# Reading a nanobody interface on a nucleotidyltransferase domain protein

The target, a nucleotidyltransferase domain-containing protein from a Bacteroidota bacterium: MVQQSQIDEIVRILAAECRPEKIILFGSHASGHANEDSDLDLAIVKQTDLPRFKRGREIRRALRSGGRRWAFPMDILVFTPDEMADLSGDPYSLVHEILATGKILYESEQPVRLAAQS

The starting nanobody: QVQLQESGGGLVQAGGSLRLSCAASGNISGITEMGWYRQAPGKEREFVAGIIASFTDYADSVKGRFTISRDNAKNTVYLQMNSLKPEDTAVYYCAADDFNEDDLYWGQGTQVTVSS

The predicted pose of the binder on its target:
């Protein structure tokens, strides 16, 4: 069973090293139906130029920094803010489910996409 | 180590269908994402379809024609390819992403040839 202190540590690491706009817990851990075999399901909202299938590497590298190992599986989905907006309009999409039933674990005070000079 | 075994490739006429399978074996406890890539002669390997948990994603060129699915009990992913075009001709590679590894695992590939 994943402990809240482990979730808090994951959030701290990702907020410091990956600068996401949001981190959302979804799936069984968010609904309260998790068991010992449940994955920790995280959706990361972050501006990135990486192709979708390469985005998870950055996140996993941050979580493994300092030789860290995690005793539970994690499913990590990374969306840009624009992708989240586009997919949220489809009521049958996983993104719509994530936004409807997920728990926001972290939200930045300033969107990363506004980091460009004014 | 993770081993990926593709099957289901072959020769098919344009408009036809094929179903590719990829079975994962070995130390698979860390596998989070599985998917399909393809490489035509002289081209770079390109993403075709991927699945993480229940989320699926597709390259624009195959959307609406290809469907990826997973059988968790068999640790197998499938690619149902319908309405095949000669442009779909390529070696199709299964790929798996392990949470604890920096690089993807790759299968040896299966040839799909679509004749006009």
């Amino acid at each position: 069973m994943v402990q809240q202190s482990q979730i808090d540590e994951i959030v701290r690491i990702l907020a410091a090293e990956c600068r996401p706009e949001k981190i959302i817990l979804f799936g069984s851990h968010a609904s309260g139906h998790a068991n010992e075999d449940s994955d920790l399901d995280l959706a990361i909202v972050k501006q990135t130029d990486l192709p979708r299938f390469k985005r998870g590497r950055e996140i996993r590298r941050a979580l493994r920094s300092g030789g860290r190992r995690w005793a539970f599986p994690m499913d990590i989905l990374v969306f840009t803010p624009d992708e989240m907006a586009d997919l949220s309009g489809d009521p049958y999409s996983l993104v719509h489910e994530i936004l409807a039933t997920g728990k926001i674990l972290y939200e930045s005070e300033q969107p990363v996409r506004l980091a460009a000079q004014s | 180590q993770v081993q990926l075994q593709e099957s289901g490739g072959g020769l098919v006429q344009a408009g036809g269908s094929l179903r590719l399978s990829c079975a994962a074996s070995g130390n698979i406890s860390g596998i989070t994402e599985m998917g399909w890539y393809r490489q035509a002669p002289g081209k770079e390997r390109e993403f075709v379809a991927g699945i993480i948990a229940s989320f699926t994603d597709y390259a624009d060129s195959v959307k609406g024609r290809f469907t990826i699915s997973r059988d968790n009990a068999k640790n197998t992913v499938y690619l149902q390819m319908n309405s095949l075009k000669p442009e779909d001709t390529a070696v199709y590679y299964c790929a798996a992403d392990d949470f604890n590894e920096d690089d993807l695992y790759w299968g040896q590939g299966t040839q799909v040839t679509v004749s006009s």

The site combines a helical stretch bearing the target's Arg52, Phe53, Arg60 and Arg64 with a strand surface running through Met74, Asp75, Leu77 and Phe79. The binder's CDR2 lies against the strand, its CDR3 meets Arg60 and Arg64, and its framework covers Phe53.

Numbering is sequential along each chain, with no antibody scheme. Nothing here is measured: every structure and every effect is a prediction. Each step alters the working design, the best one so far.

## The binder's loops and the target's arginines

Briefly, what does E33W+D57N+D98Y+D102T do to binding? It is predicted to impair it, and the variant has no reliable placement on the target. The binder's Asp57 and Asp102 form salt bridges with the target's Arg52 and Arg64, which neutral replacements cannot do. Stripping four acids from a binder facing arginines plausibly costs attraction, though no single substitution can be blamed.

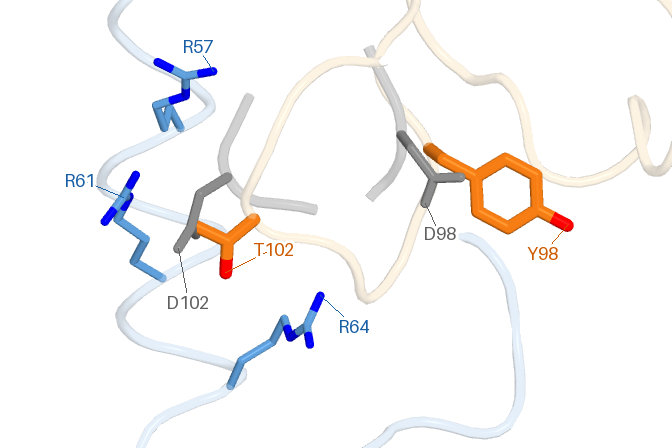
D102T and D98Y near the target's Arg57, Arg61 and Arg64, with old side chains gray, new ones orange and target residues blue. The close-ups each come from a single predicted structure, whose polar contacts are dashed; only those that persist from model to model count as bonds in the text.

Does S54N+D57G+D98S+F99K bind better or worse than the working design? Worse, by prediction, again without a trustworthy pose. The acid facing the target's Arg52 disappears, and lysine replaces the binder's Phe99, which nestles among the target's Arg60, Leu63, Trp70, Met74 and Ile76. A positive charge probably suits that greasy, arginine-edged pocket poorly.

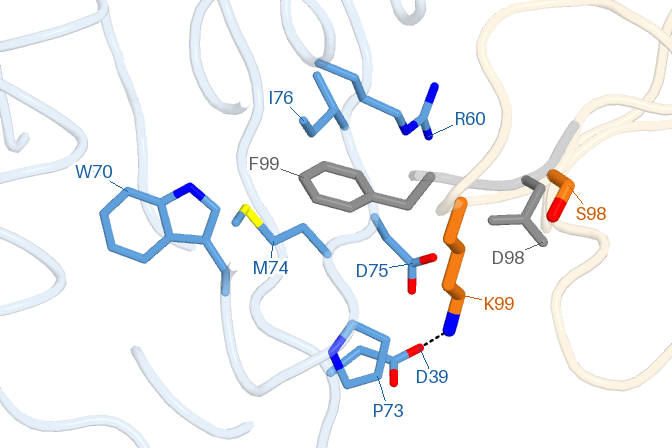
F99K and D98S with the target's Arg60, Trp70, Met74 and Ile76.

Is G30F a help, a hindrance or neither? A predicted help, and it is kept. Glycine at this CDR1 position makes no lasting contact, whereas phenylalanine just reaches the target's Trp70 and Phe72. The binder's Ala53 also settles against the target's Asp75. The ring's contact is light, so replacing a flexible glycine may also help by steadying the loop.

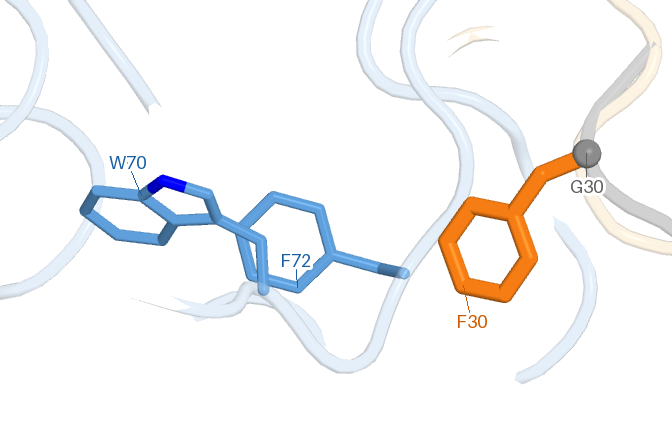
G30F beside the target's Trp70 and Phe72.

Would T32K+E33F+I52F+F99W change how strongly the binder holds? Yes, it is expected to hold far more weakly, and no dependable complex emerges. The binder's Thr32 hydrogen-bonds to the target's Asp75 and Met74 backbone, while its Ile52 rests against Asp75 and Leu77. All four replacements are larger, so crowding is a reasonable guess.

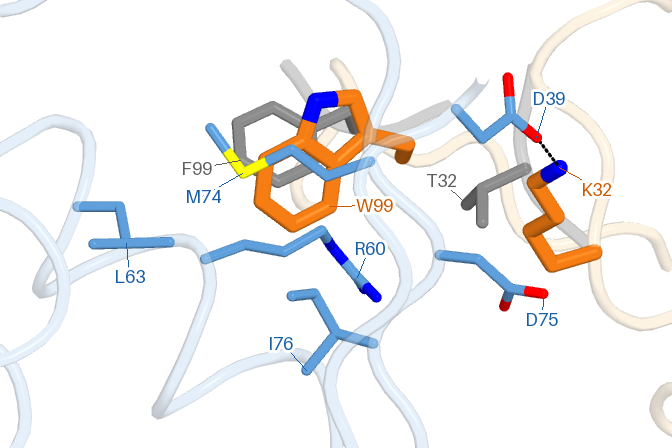
F99W and T32K with the target's Arg60, Leu63, Met74 and Asp75.

## CDR1, CDR2 and the strand surface

Is F55W expected to enhance or reduce affinity? To reduce it. The binder's Phe55, in CDR2, fits among the target's Arg52, Leu77, Phe79 and Leu94, and tryptophan retains only Leu94. The Ala53 contact goes too, and a new salt bridge from the binder's Asp103 to the target's Arg57 does not compensate. The larger ring apparently fits less well.

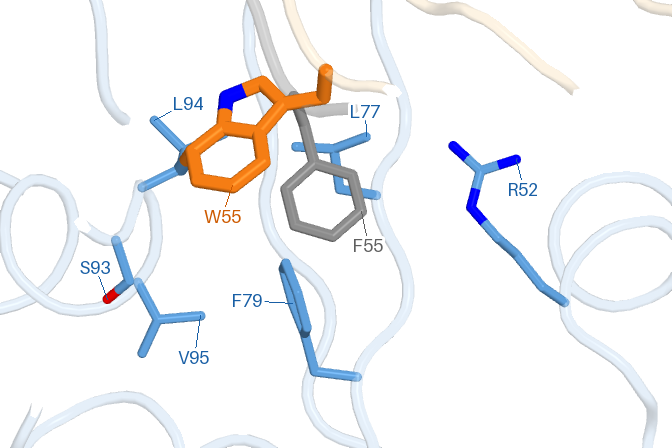
F55W among the target's Arg52, Leu77, Phe79 and Leu94.

Good or bad for binding: T32N+F99W+D102E? Bad, in the prediction. The binder's Asn32 trades threonine's hydrogen bonds for one to the target's Ile76 backbone. Its Glu102 loses aspartate's salt bridges to the target's Arg61 and Arg64, despite carrying the same charge. Trp99 actually reaches further across the pocket, to Ile59 and Ile76, so broader contact at one position does not guarantee a better design.

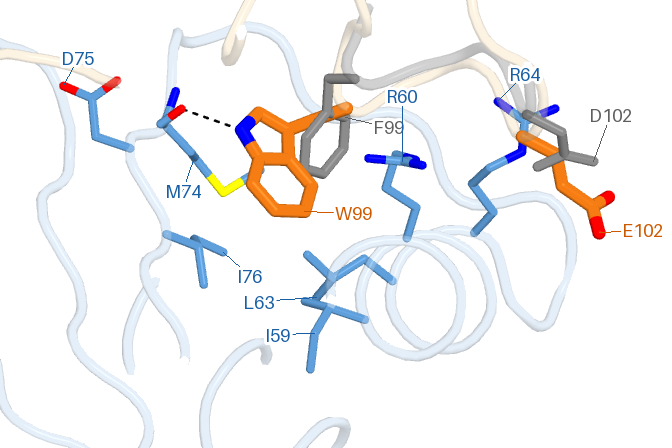
F99W and D102E with the target's Ile59, Arg60, Arg64 and Ile76.

And the effect of S29R? It improves predicted binding and joins the working design. Serine in CDR1 only grazes the target's Pro73, while arginine hydrogen-bonds to the backbone of Ala71. The longer side chain probably helps by reaching a loop that serine can scarcely touch.

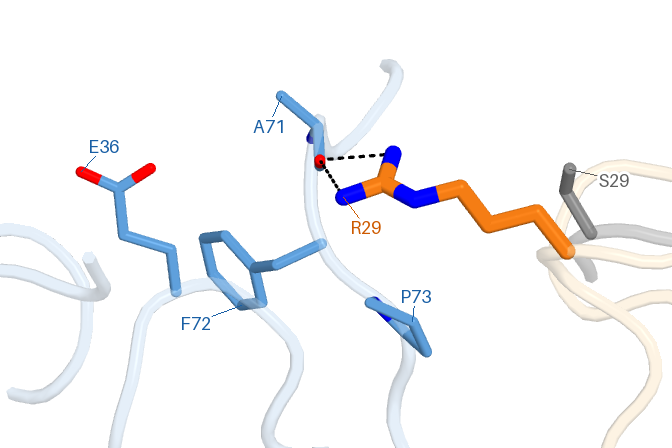
S29R near the target's Glu36, Ala71, Phe72 and Pro73.

Would a T32S+E33Q+S54L+F55T variant bind better or worse? Far worse, as modelled. The binder's Gln33 and Leu54 gain contact with the target's Phe53 and Leu94, respectively. But Ser32 drops threonine's hydrogen bonds, and Thr55 abandons the target's Arg52, Leu77 and Phe79, while the binder's Asp57 stops leaning against Arg52. Losing the aromatic ring is a likely contributor.

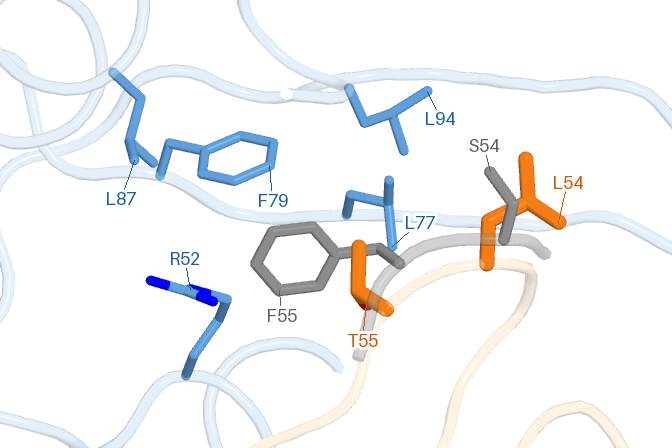
F55T and S54L with the target's Arg52, Leu77, Phe79 and Leu94.

What is the verdict on S54Q? Neither a help nor a hindrance to predicted binding, so serine stays. Both side chains at this CDR2 position merely brush the target's Leu94. Extra length without a new interaction seems to buy nothing.

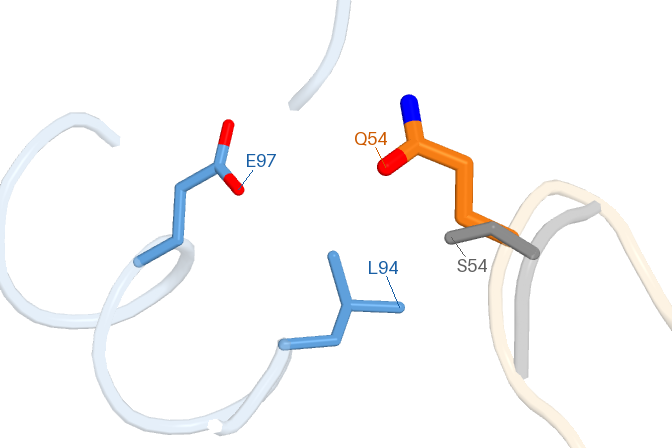
S54Q near the target's Leu94 and Glu97.

Would F55W make a difference now that the binder carries Arg29? Yes, computed binding is again weaker. This time tryptophan keeps the target's Arg52, Leu77 and Phe79 and adds Val78, but leaves Leu94. The binder's Thr56 gains a backbone hydrogen bond to Arg52. The contacts alone hardly explain the loss, although in neither attempt does tryptophan span the whole patch that phenylalanine covers.

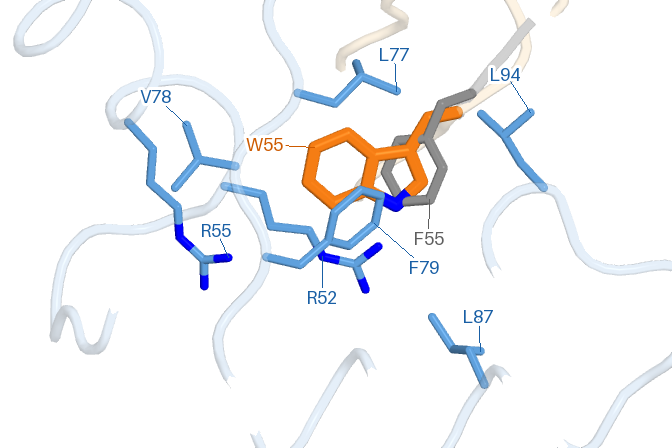
F55W with the target's Arg52, Leu77, Val78, Phe79 and Leu94.

Should R29S+F30P+I52Q+A53N raise or lower affinity? It is expected to lower it sharply, leaving the binding position uncertain. The set removes both earlier CDR1 gains, including the binder's Phe30, which by now lies against the target's Ala71, Phe72 and Pro73. It also puts polar amides where CDR2 meets the target's Asp75 and Leu77. Either change could contribute.

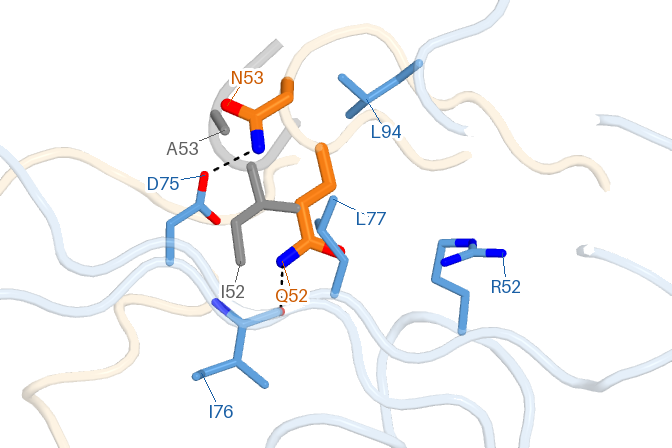
I52Q and A53N with the target's Asp75, Leu77 and Leu94.

Is A53I+D97E+L104P good or bad for binding? Good, by prediction, and all three are carried forward. The binder's Ile53 extends alanine's contact with the target's Asp75 to Phe26 and Asp41. In CDR3, Glu97 keeps the salt bridge to the target's Arg60 and adds another to Arg57, which Pro104, like leucine, only skims. The binder's Phe55 also gains the target's Leu87. Better filling and longer reach are both plausible causes.

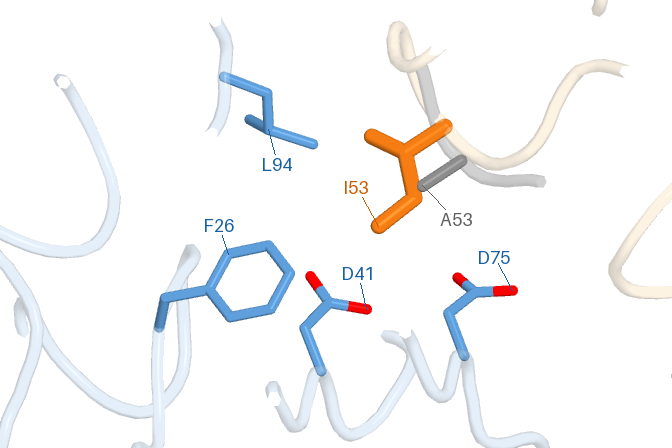
A53I with the target's Phe26, Asp41, Asp75 and Leu94.

How does F30L+F55E+N100T affect binding? The predicted impairment is large. The binder's Glu55 makes a salt bridge with the target's Arg52, but sets a charge against Leu77, Phe79 and Leu94, which probably costs more. Leu30 loses the target's Ala71, and Thr100 stays peripheral. Some hydrogen bonds appear elsewhere, while the binder's Thr32 and Ile52 lose their hold on Asp75, and its Tyr37 leaves Phe53.

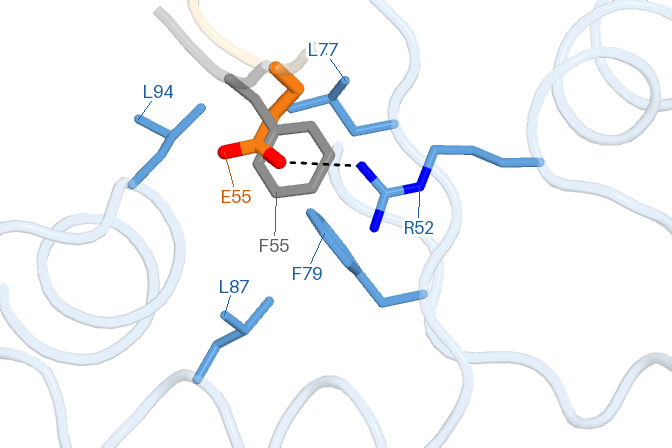
F55E among the target's Arg52, Leu77, Phe79 and Leu87.

Is binding better or worse with R29H+I52F+N100D? Much worse in the prediction, and the binder shifts position. Its His29 loses arginine's contact with the target's Pro73, and its Phe30 comes away from Phe72 and Pro73. The binder's Phe52 still meets the target's Asp75 and Leu77, but its bulk may displace the loops. Asp100 remains at the fringe.

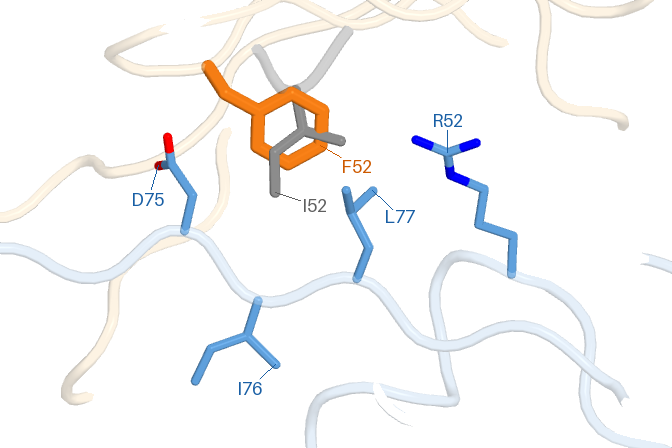
I52F with the target's Arg52, Asp75, Ile76 and Leu77.

Does I53K help or hinder? Neither, as computed, and isoleucine stays. Lysine forms a salt bridge with the target's Asp41 but gives up Phe26, and the binder's Asp102 loses its bridge to the target's Arg61. Gains and losses seem to cancel, suggesting that this spot accepts either a hydrophobic or a positive side chain.

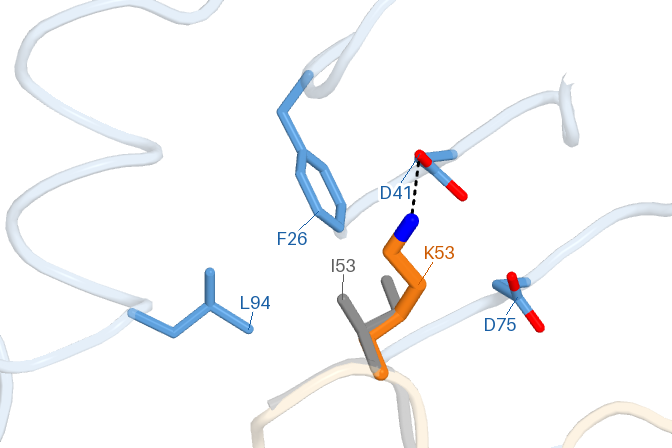
I53K with the target's Phe26, Asp41, Asp75 and Leu94.

## CDR3 and the pocket around Met74

Would N100D alone change binding? No, the prediction is essentially the same, and asparagine is retained. Both residues sit loosely near the target's Arg64 and Arg69, and the acid forms no salt bridge. This suggests that the earlier R29H+I52F+N100D result owes more to the other two substitutions.

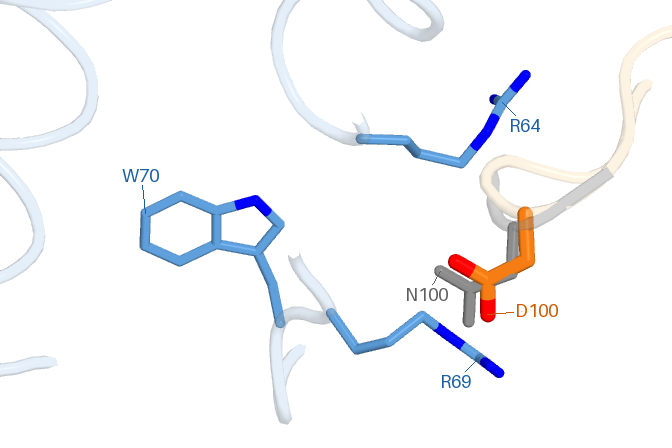
N100D near the target's Arg64, Arg69 and Trp70.

Is R29Y+F99L+P104R expected to enhance or reduce affinity? Neither, so it is not adopted. The binder's Tyr29 preserves contact with the target's Pro73. Leu99 keeps Arg60, Met74 and the backbone hydrogen bond to Arg64, exchanging Leu63 for Pro73. The binder's Arg104 brings a like charge close to the target's Arg57, which may offset new contacts made elsewhere with Arg60 and Arg69.

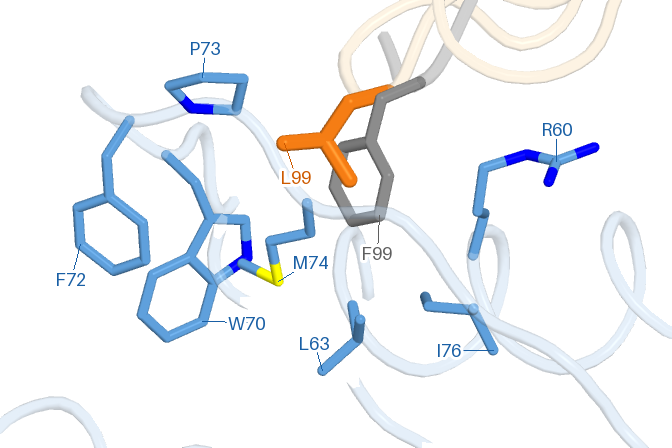
F99L with the target's Arg60, Leu63, Pro73 and Met74.

Good or bad for binding: S54R+T56G+F99L+D102P? Good, as predicted, and the set is kept. The binder's Arg54 lies along the target's Leu94 and forms a salt bridge with the target's Glu97. Leu99 rests against Trp70 and Met74, while position 56 still makes no lasting contact. Pro102 surrenders the bridges to Arg61 and Arg64, and the binder's Thr32 switches its hydrogen bond from Asp75 to Arg60. The new charge pair is an appealing explanation, but nothing isolates it.

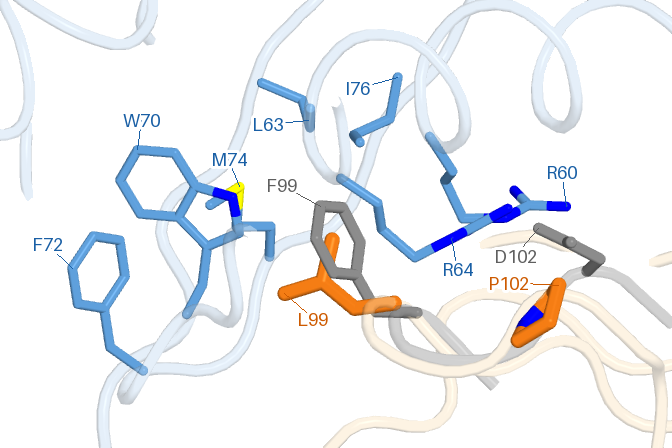
F99L and D102P with the target's Arg60, Arg64, Trp70 and Met74.

## The interface as a whole

That last design is the best overall, with a confidently modelled interface and far better predicted binding than the start: QVQLQESGGGLVQAGGSLRLSCAASGNIRFITEMGWYRQAPGKEREFVAGIIIRFGDYADSVKGRFTISRDNAKNTVYLQMNSLKPEDTAVYYCAAEDLNEPDPYWGQGTQVTVSS

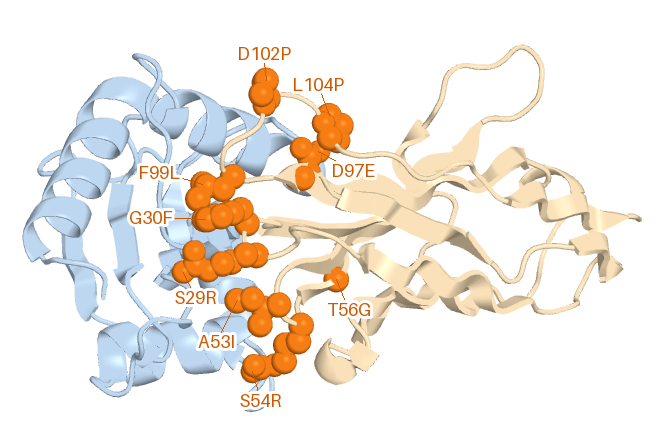
The final complex, with the target pale blue, the binder pale orange and side chains that differ from the start as orange spheres.

So what does this target want? The predictions favor phenylalanine at binder position 55, against the target's Arg52, Leu77, Phe79 and Leu87. Tryptophan does worse alone, and threonine and glutamate appear only in much poorer combinations. Nearby, they favor keeping Ile52, with isoleucine or lysine at 53 and, less certainly, arginine at 54 to reach the target's Glu97.

In CDR1, the favored residues are Arg29 and Phe30, each supported by a single substitution, which hold the target's loop from Ala71 to Pro73. Thr32 supplies hydrogen bonding, and every set that replaces it fares worse. Binder position 99 takes leucine or phenylalanine against the target's Met74, whereas lysine and tryptophan occur only in poorer designs.

The predictions also favor acids that actually pair with the target's arginines: the binder's Asp57 with Arg52, Glu33 with Arg60, Glu97 with Arg57 and Arg60, and Glu101 with Arg69. The acid at 102 can be spared, and adding one at 100 gains nothing. The changes to avoid appear to be extra bulk at 52 or 55, charge in the hydrophobic pockets, and wholesale removal of the binder's acids.